Designing a minibinder against an ArsR/SmtB family regulator

A tryptophan sits on one helix of this target, with an alanine beside it and a pair of arginines just beyond, so a binder meets greasy surface and positive charge side by side. The target is a bacterial metalloregulator, a transcription factor of the ArsR/SmtB family.

Target sequence: METITLHHSAPQAVSLLKAMANERRLLILCYLLEGELSVGTMSDRLELSQSALSQHLAWLRRDGLVATRKESQTVFYRLRSQEVKSMIQLLQQMYC

Starting binder, 81 residues: SSSSSVSAIYSSLLRSFRAAASRVLSSQSDGSDAVAFDALAVIFEDFFDEIEELDVSDEDQDELLKELLQEFQEAVKELSQ

This is the structural model for those sequences.
């Protein structure tokens, strides 16, 4: 069993929390719990413009909450890590 | 390790991104917004990956990624107009 102290990693944890502190980005992250999704699919489900969605996804990519996979000329987005998935699942359990 | 060398890499990368993004914006013709947004996303990812592979400090890398994100967001807004 590994002991992990938050006070040594606090800046990293704060950065992730700040990236999640947006209602639209949090909703996007919840949808990504299902698996990989393209902008077109998420835009349809979220009733968000592709412009707004593309901007949120790029923000999430830069902040390390999502990862991407290119297939042909489409980018698919997924949650970056199991740690991110666990955080989103916890929030979903508490508020859904 | 010189700041002028990092600045040259920075300018070159952002100029290349702007050129690639401009080609997508000027070639948009079919009315499929998803195709155009996907093309911009692919370009963004290509440059994102290139920046991550640069032999620069973590601080310089983070600044470059921040600038790339701003350029991408501007291109996406232009596509929406």
């Amino acid at each position: 069993m590994e002991t992990i102290t938050l006070h040594h990693s606090a800046p990293q944890a704060v950065s992730l929390l700040k990236a999640m502190a947006n209602e639209r980005r949090l909703l996007i992250l919840c949808y990504l719990l299902e698996g990989e999704l393209s902008v077109g699919t998420m835009s349809d489900r979220l009733e968000l413009s592709q412009s707004a969605l593309s901007q949120h996804l790029a923000w999430l990519r830069r902040d390390g909450l999502v990862a991407t996979r290119k297939e042909s000329q489409t980018v698919f987005y997924r949650l970056r890590s199991q740690e991110v998935k666990s955080m989103i699942q916890l929030l979903q359990q508490m508020y859904c | 390790s010189s700041s002028s060398s990092v600045s040259a890499i920075y300018s070159s990368l952002l100029r290349s991104f702007r050129a690639a993004a401009s080609r997508v914006l000027s070639s948009q013709s079919d009315g499929s917004d998803a195709v155009a947004f996907d093309a911009l996303a692919v370009i963004f990812e290509d440059f994102f990956d290139e920046i991550e592979e640069l032999d620069v400090s973590d601080e310089d890398q983070d600044e470059l990624l921040k600038e790339l994100l701003q350029e991408f967001q501007e291109a996406v807004k232009e596509l929406s107009q």

The structures and binding outcomes here are all predictions, with no experimental measurements behind them. Each design adds substitutions to the current lead, initially the starting binder, and is compared with it.

In this binder, F37M/F48W/F72L is predicted to reduce binding. On binder helix 2, M37 trades the target's S51 for V39 while staying against Q50, and W48 adds target A58 to its packing on R61 and R62. On helix 3, the smaller L72 keeps target S54 but loses A58. Binder E45 also drops its hydrogen bond to target T68. The reshuffled side chains may fit less snugly, and the starting binder stays.

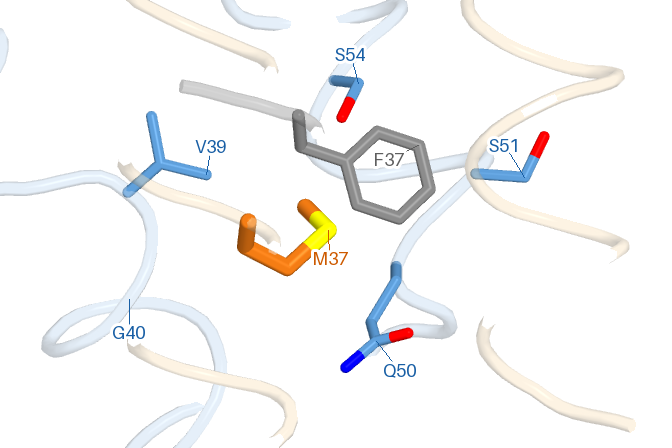
F37M near target V39, Q50 and S51, with the old side chain gray, the new one orange and target residues blue. These views use one predicted model apiece and draw its polar contacts as dashes; the description keeps to bonds found in a majority of the models.

L65G/S80Q seems to hurt predicted binding badly, leaving no reliable model of the complex. Both positions are on helix 3, where L65 grazes target R62 and S80 hydrogen-bonds to target S51. Glycine could weaken the helix, and glutamine may be too long for the serine's place.

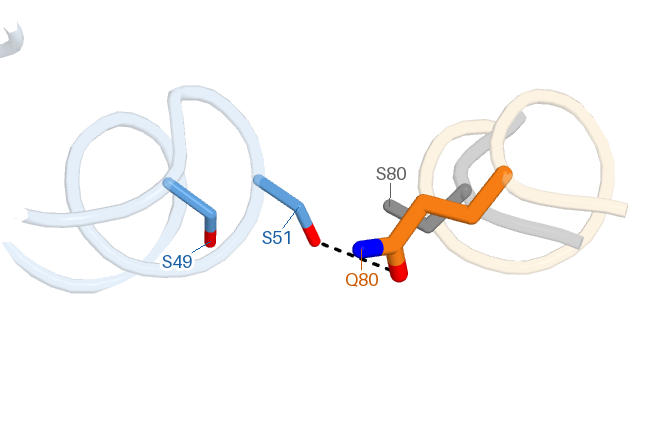
S80Q beside target S49 and S51.

If L65I/L69N is made, predicted binding is much poorer. I65 packs more fully on target R62 than leucine does. However, L69 lies against target A58, W59 and R62, whereas N69 only brushes S54, Q55 and A58. A polar amide on this greasy patch is the likelier culprit.

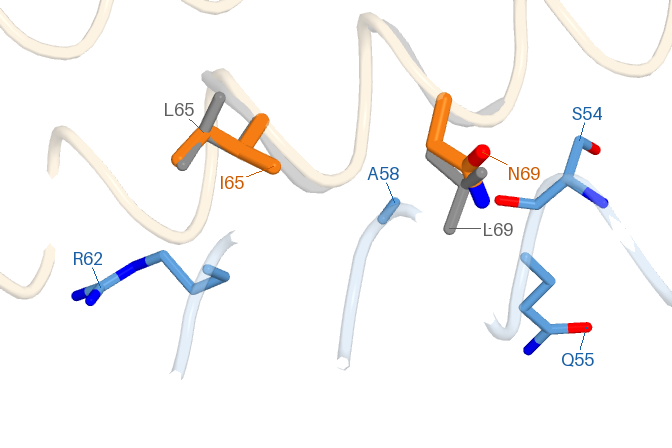
L69N and L65I with target S54, Q55, A58 and R62, the old binder laid onto the new pose.

D38N/F48Y/L65I boosts the binder's predicted affinity. Where F48 simply packs on the target's arginines, Y48 rests on A58 and R61 and hydrogen-bonds to the backbone of A58 and R62, something phenylalanine's ring cannot do. I65 packs on target W59 and R62, while N38 loosens the old contact with target T74. Binder E45 gains a hydrogen bond to target Y77. No single substitution can claim the gain, and all three carry forward as the current lead.

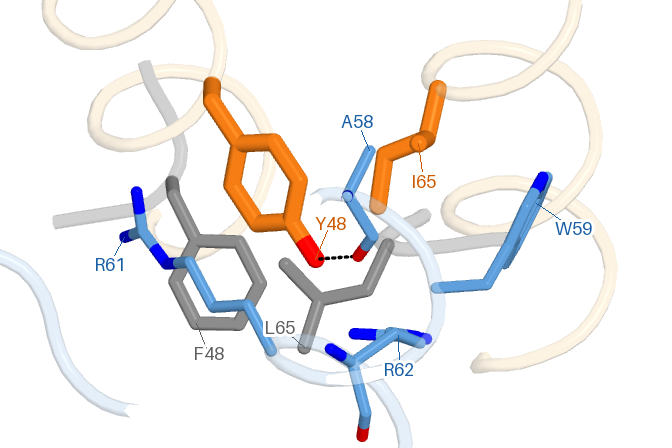
F48Y and L65I among target A58, W59, R61 and R62.

N38D/D62T appears very damaging to computed binding, and no dependable pose emerges. Binder N38 only skims target Q73 and T74, so the contacts say little about why restoring aspartate would matter. Binder D62, on helix 3, gives up a salt bridge to target R62, though this pair cannot show whether that is responsible.

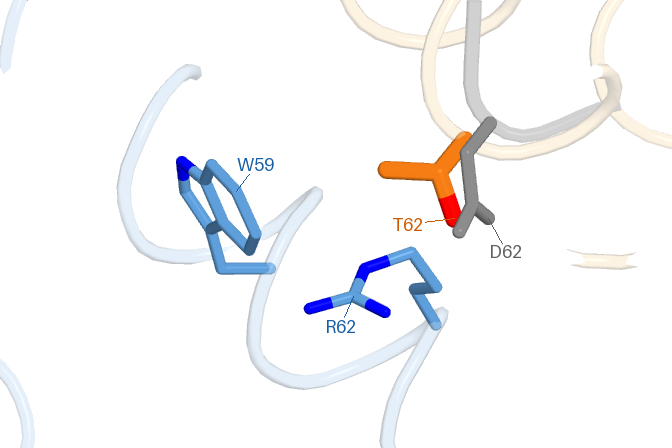
D62T next to target W59 and R62.

With Q61K/D62T, binding is expected to be far weaker, again without a trustworthy pose. In the current lead, binder Q61 hydrogen-bonds to target R62 and binder D62 pairs with its charge. Adding a lysine while removing the acid may make this stretch too positive to face an arginine.

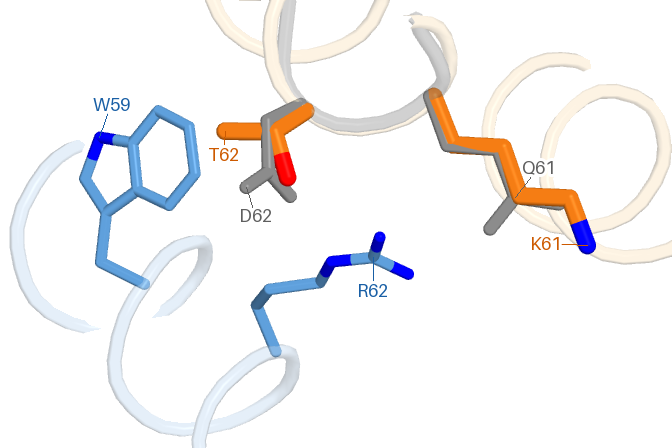
D62T and Q61K by target W59 and R62, the variant laid onto the earlier design's pose.

In this binder, N38Q/D46R sharply reduces predicted binding, and the model cannot settle on a complex. Binder D46 on helix 2 forms a salt bridge with K70 on a target strand, so arginine would turn attraction into repulsion. That seems a larger disturbance than lengthening the lightly engaged N38.

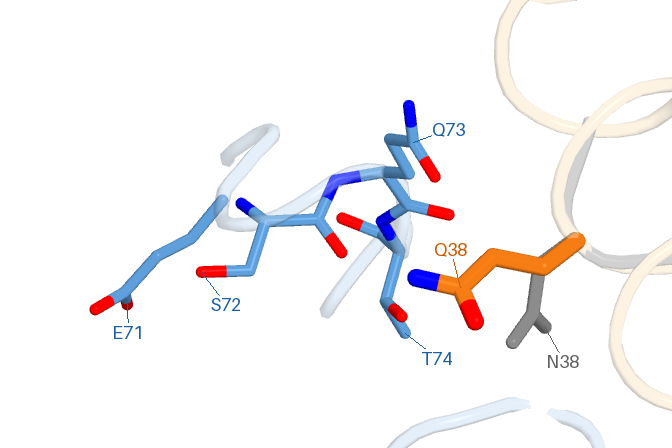
N38Q near target E71, S72, Q73 and T74, the variant laid onto the earlier design's pose.

F44Y/I65V seems to hurt modelled binding severely. F44 on binder helix 2 packs on target A58, but Y44 hardly reaches it. The shorter V65 keeps target R62 and loses W59, and binder Y48 loses its hydrogen bonds to the target backbone. Small changes in shape apparently unsettle the whole patch.

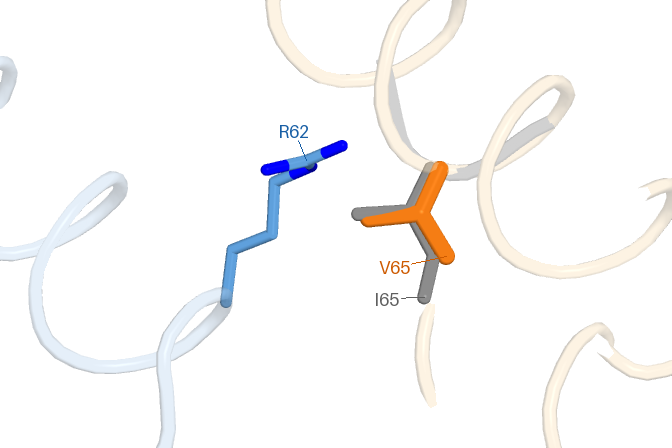
I65V beside target R62, the old binder laid onto the new pose.

If F37Y/L69M is made, the prediction is for much poorer binding. Y37 keeps target V39 and Q50 and adds S54, while M69 keeps A58 and W59 and swaps Q55 for R62. Hydrogen bonds from binder E45 to target Y77 and from binder Y48 to the A58 backbone disappear, although E45 gains one to T68. These exchanges do not clearly explain so large a drop.

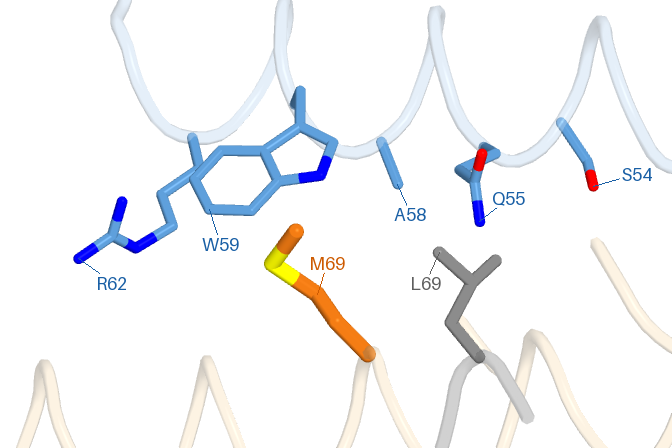
L69M among target S54, Q55, A58, W59 and R62.

A39K/Y48R greatly reduces this binder's predicted affinity, with no credible pose. Binder A39 only grazes Q73 in a target loop. Y48 has more to lose: arginine removes its ring and hydroxyl and would put a positive charge beside target R61 and R62.

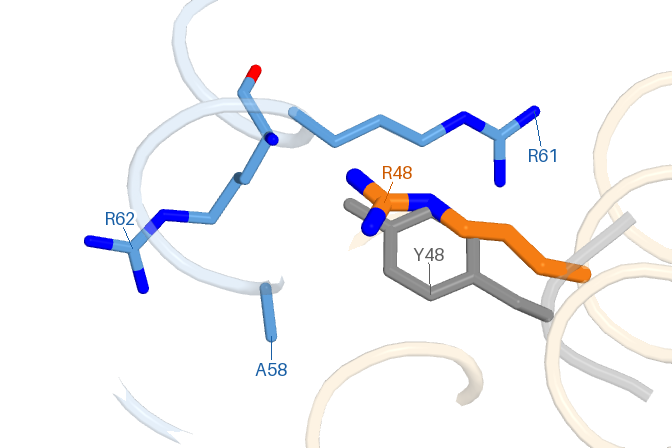
Y48R with target A58, R61 and R62.

E45F/E52D looks very harmful to computed binding and yields no convincing complex. Binder E45 forms a salt bridge with target R61, packs on T68 and V75 in the strands, and hydrogen-bonds to Y77. Phenylalanine can supply neither polar interaction. Further along helix 2, E52 pairs with target R61 and R62, which a shorter aspartate may struggle to reach.

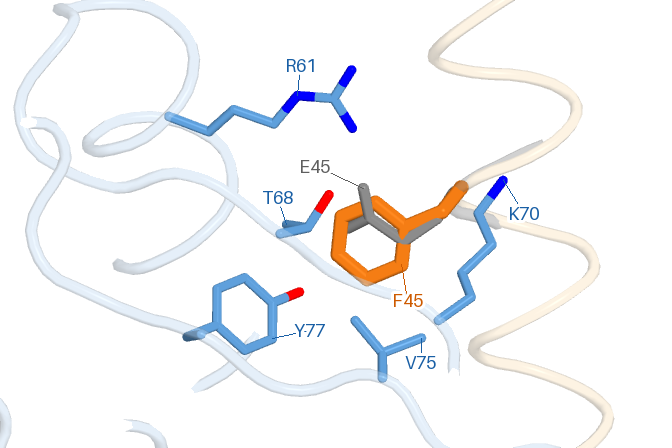
E45F by target R61, T68, K70, V75 and Y77, the variant laid onto the earlier design's pose.

With Q28N/F37L/Q73L, binding is expected to be far poorer, and the pose is uncertain. Q28 on binder helix 1 has no lasting contact with the target. Leucine removes the F37 ring from target V39 and Q50, and at binder position 73 it cannot reproduce glutamine's hydrogen bonds to target S51 and Q55. Either loss could matter.

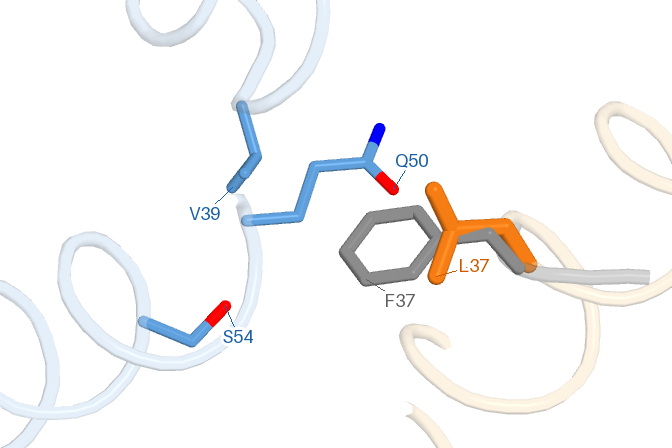
F37L near target V39, Q50 and S54, the variant laid onto the earlier design's pose.

In this binder, N38R/E45R/L69D is predicted to cut binding drastically, leaving no reliable pose. Beyond enlarging the peripheral N38, it reverses the charge facing target R61 and puts an acid where leucine covers target Q55, A58 and W59. Both look like chemical mismatches.

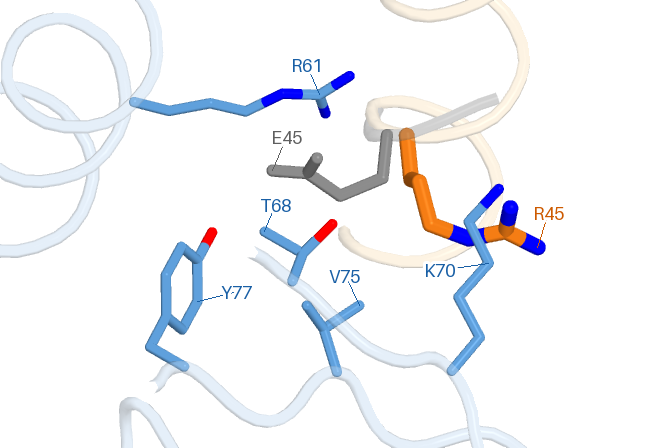
E45R with target R61, T68, K70, V75 and Y77, the variant laid onto the earlier design's pose.

A34Q/D62T seems to help predicted binding. In the current lead, A34 on helix 2 makes no steady contact, but Q34 reaches target Q50 with a hydrogen bond. T62 replaces the salt bridge to target R62 with a hydrogen bond and also packs on W59, a dual role that suits threonine's hydroxyl and methyl. The earlier losses with D62T therefore seem to depend on its partners. Both substitutions join the current lead, with their separate contributions unknown.

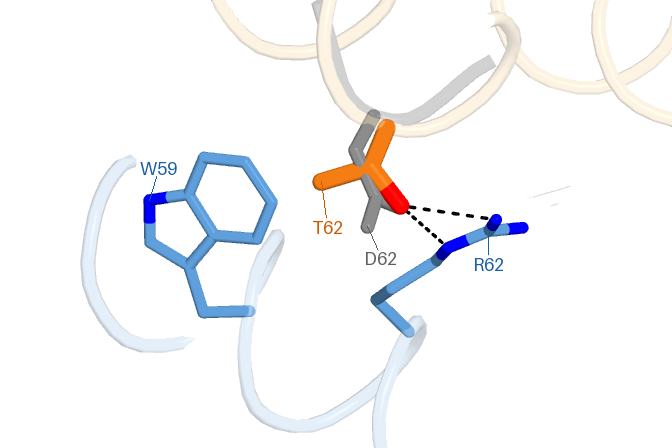
D62T alongside target W59 and R62.

If D46N/I65F/V76L is made, modelled binding is much weaker and no dependable pose remains. N46 removes the charge that pairs with target K70. On helix 3, F65 may be too bulky for isoleucine's place on target W59 and R62, while L76 enlarges a residue that only brushes target S51.

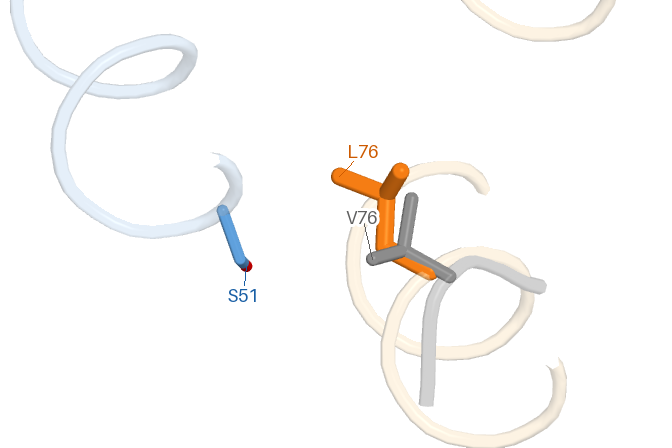
V76L beside target S51, the variant laid onto the earlier design's pose.

E45M/E52R steeply reduces the binder's computed affinity, with no convincing complex. Both glutamates form salt bridges with target R61. Methionine might preserve some packing on the target's strands, but it has no charge, and R52 would probably repel R61.

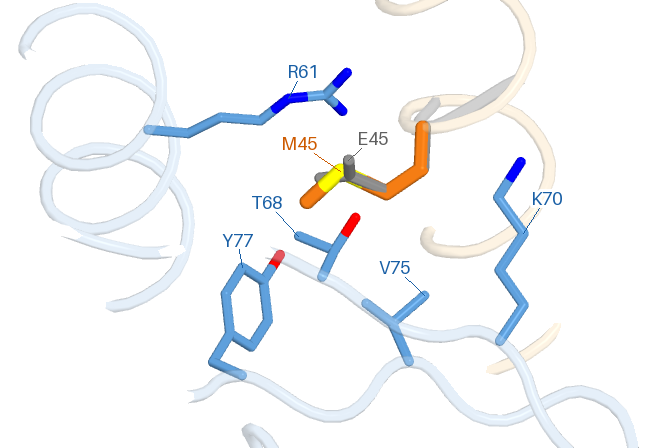
E45M among target R61, T68, K70, V75 and Y77, the variant laid onto the earlier design's pose.

E45K/I65K seems to hurt predicted binding heavily, and the model finds no trustworthy pose. One lysine replaces an acid paired with target R61, and the other replaces nonpolar packing on W59 and R62. Both would bring positive charge to an already positive surface.

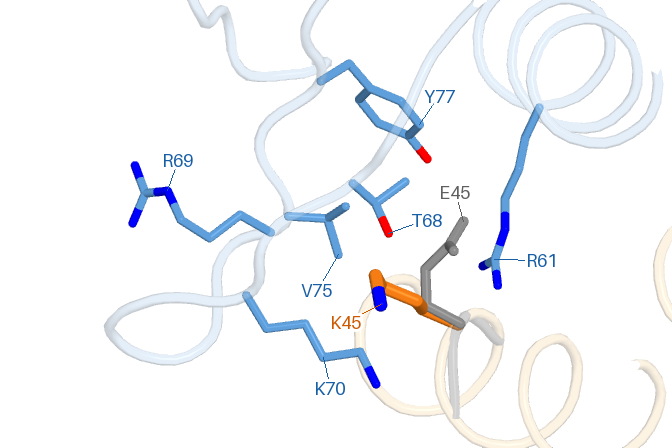
E45K near target R61, T68, K70, V75 and Y77, the variant laid onto the earlier design's pose.

The best design overall carries A34Q/D38N/F48Y/D62T/L65I. It is predicted to bind far better than the starting binder, with a confidently modelled interface.

Final sequence: SSSSSVSAIYSSLLRSFRAAASRVLSSQSDGSDQVAFNALAVIFEDFYDEIEELDVSDEDQTELIKELLQEFQEAVKELSQ

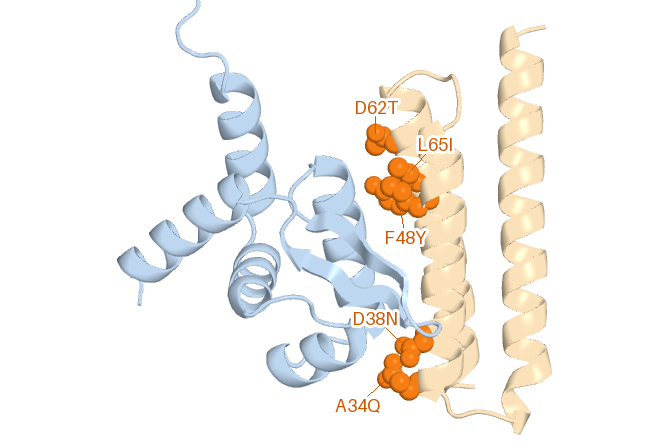
The final complex, with the target pale blue, the binder pale orange and side chains that differ from the start as orange spheres.

The predictions favor a binder whose helices 2 and 3 match both the charge and the grease of this site. Acids at binder positions 45, 46, 49 and 52 face target R61 and K70. Every design replacing E45 fares far worse, although each carries other substitutions too. Around target A58 and W59, the favored side chains are the nonpolar F44, I65 and L69, with Y48 hydrogen-bonding to the target backbone and binder T62 touching both W59 and R62. Toward the other end, F37 covers target V39 and Q50, F72 rests on S54, and binder glutamines 34 and 73 hydrogen-bond to target Q50 and Q55.

Because the substitutions come in groups, these preferences are inferences. The predictions argue against adding positive charge near the target's arginines and lysine, putting polar side chains at binder position 69, or assuming that a similar hydrophobic residue will fit equally well at 37, 44, 65 or 69.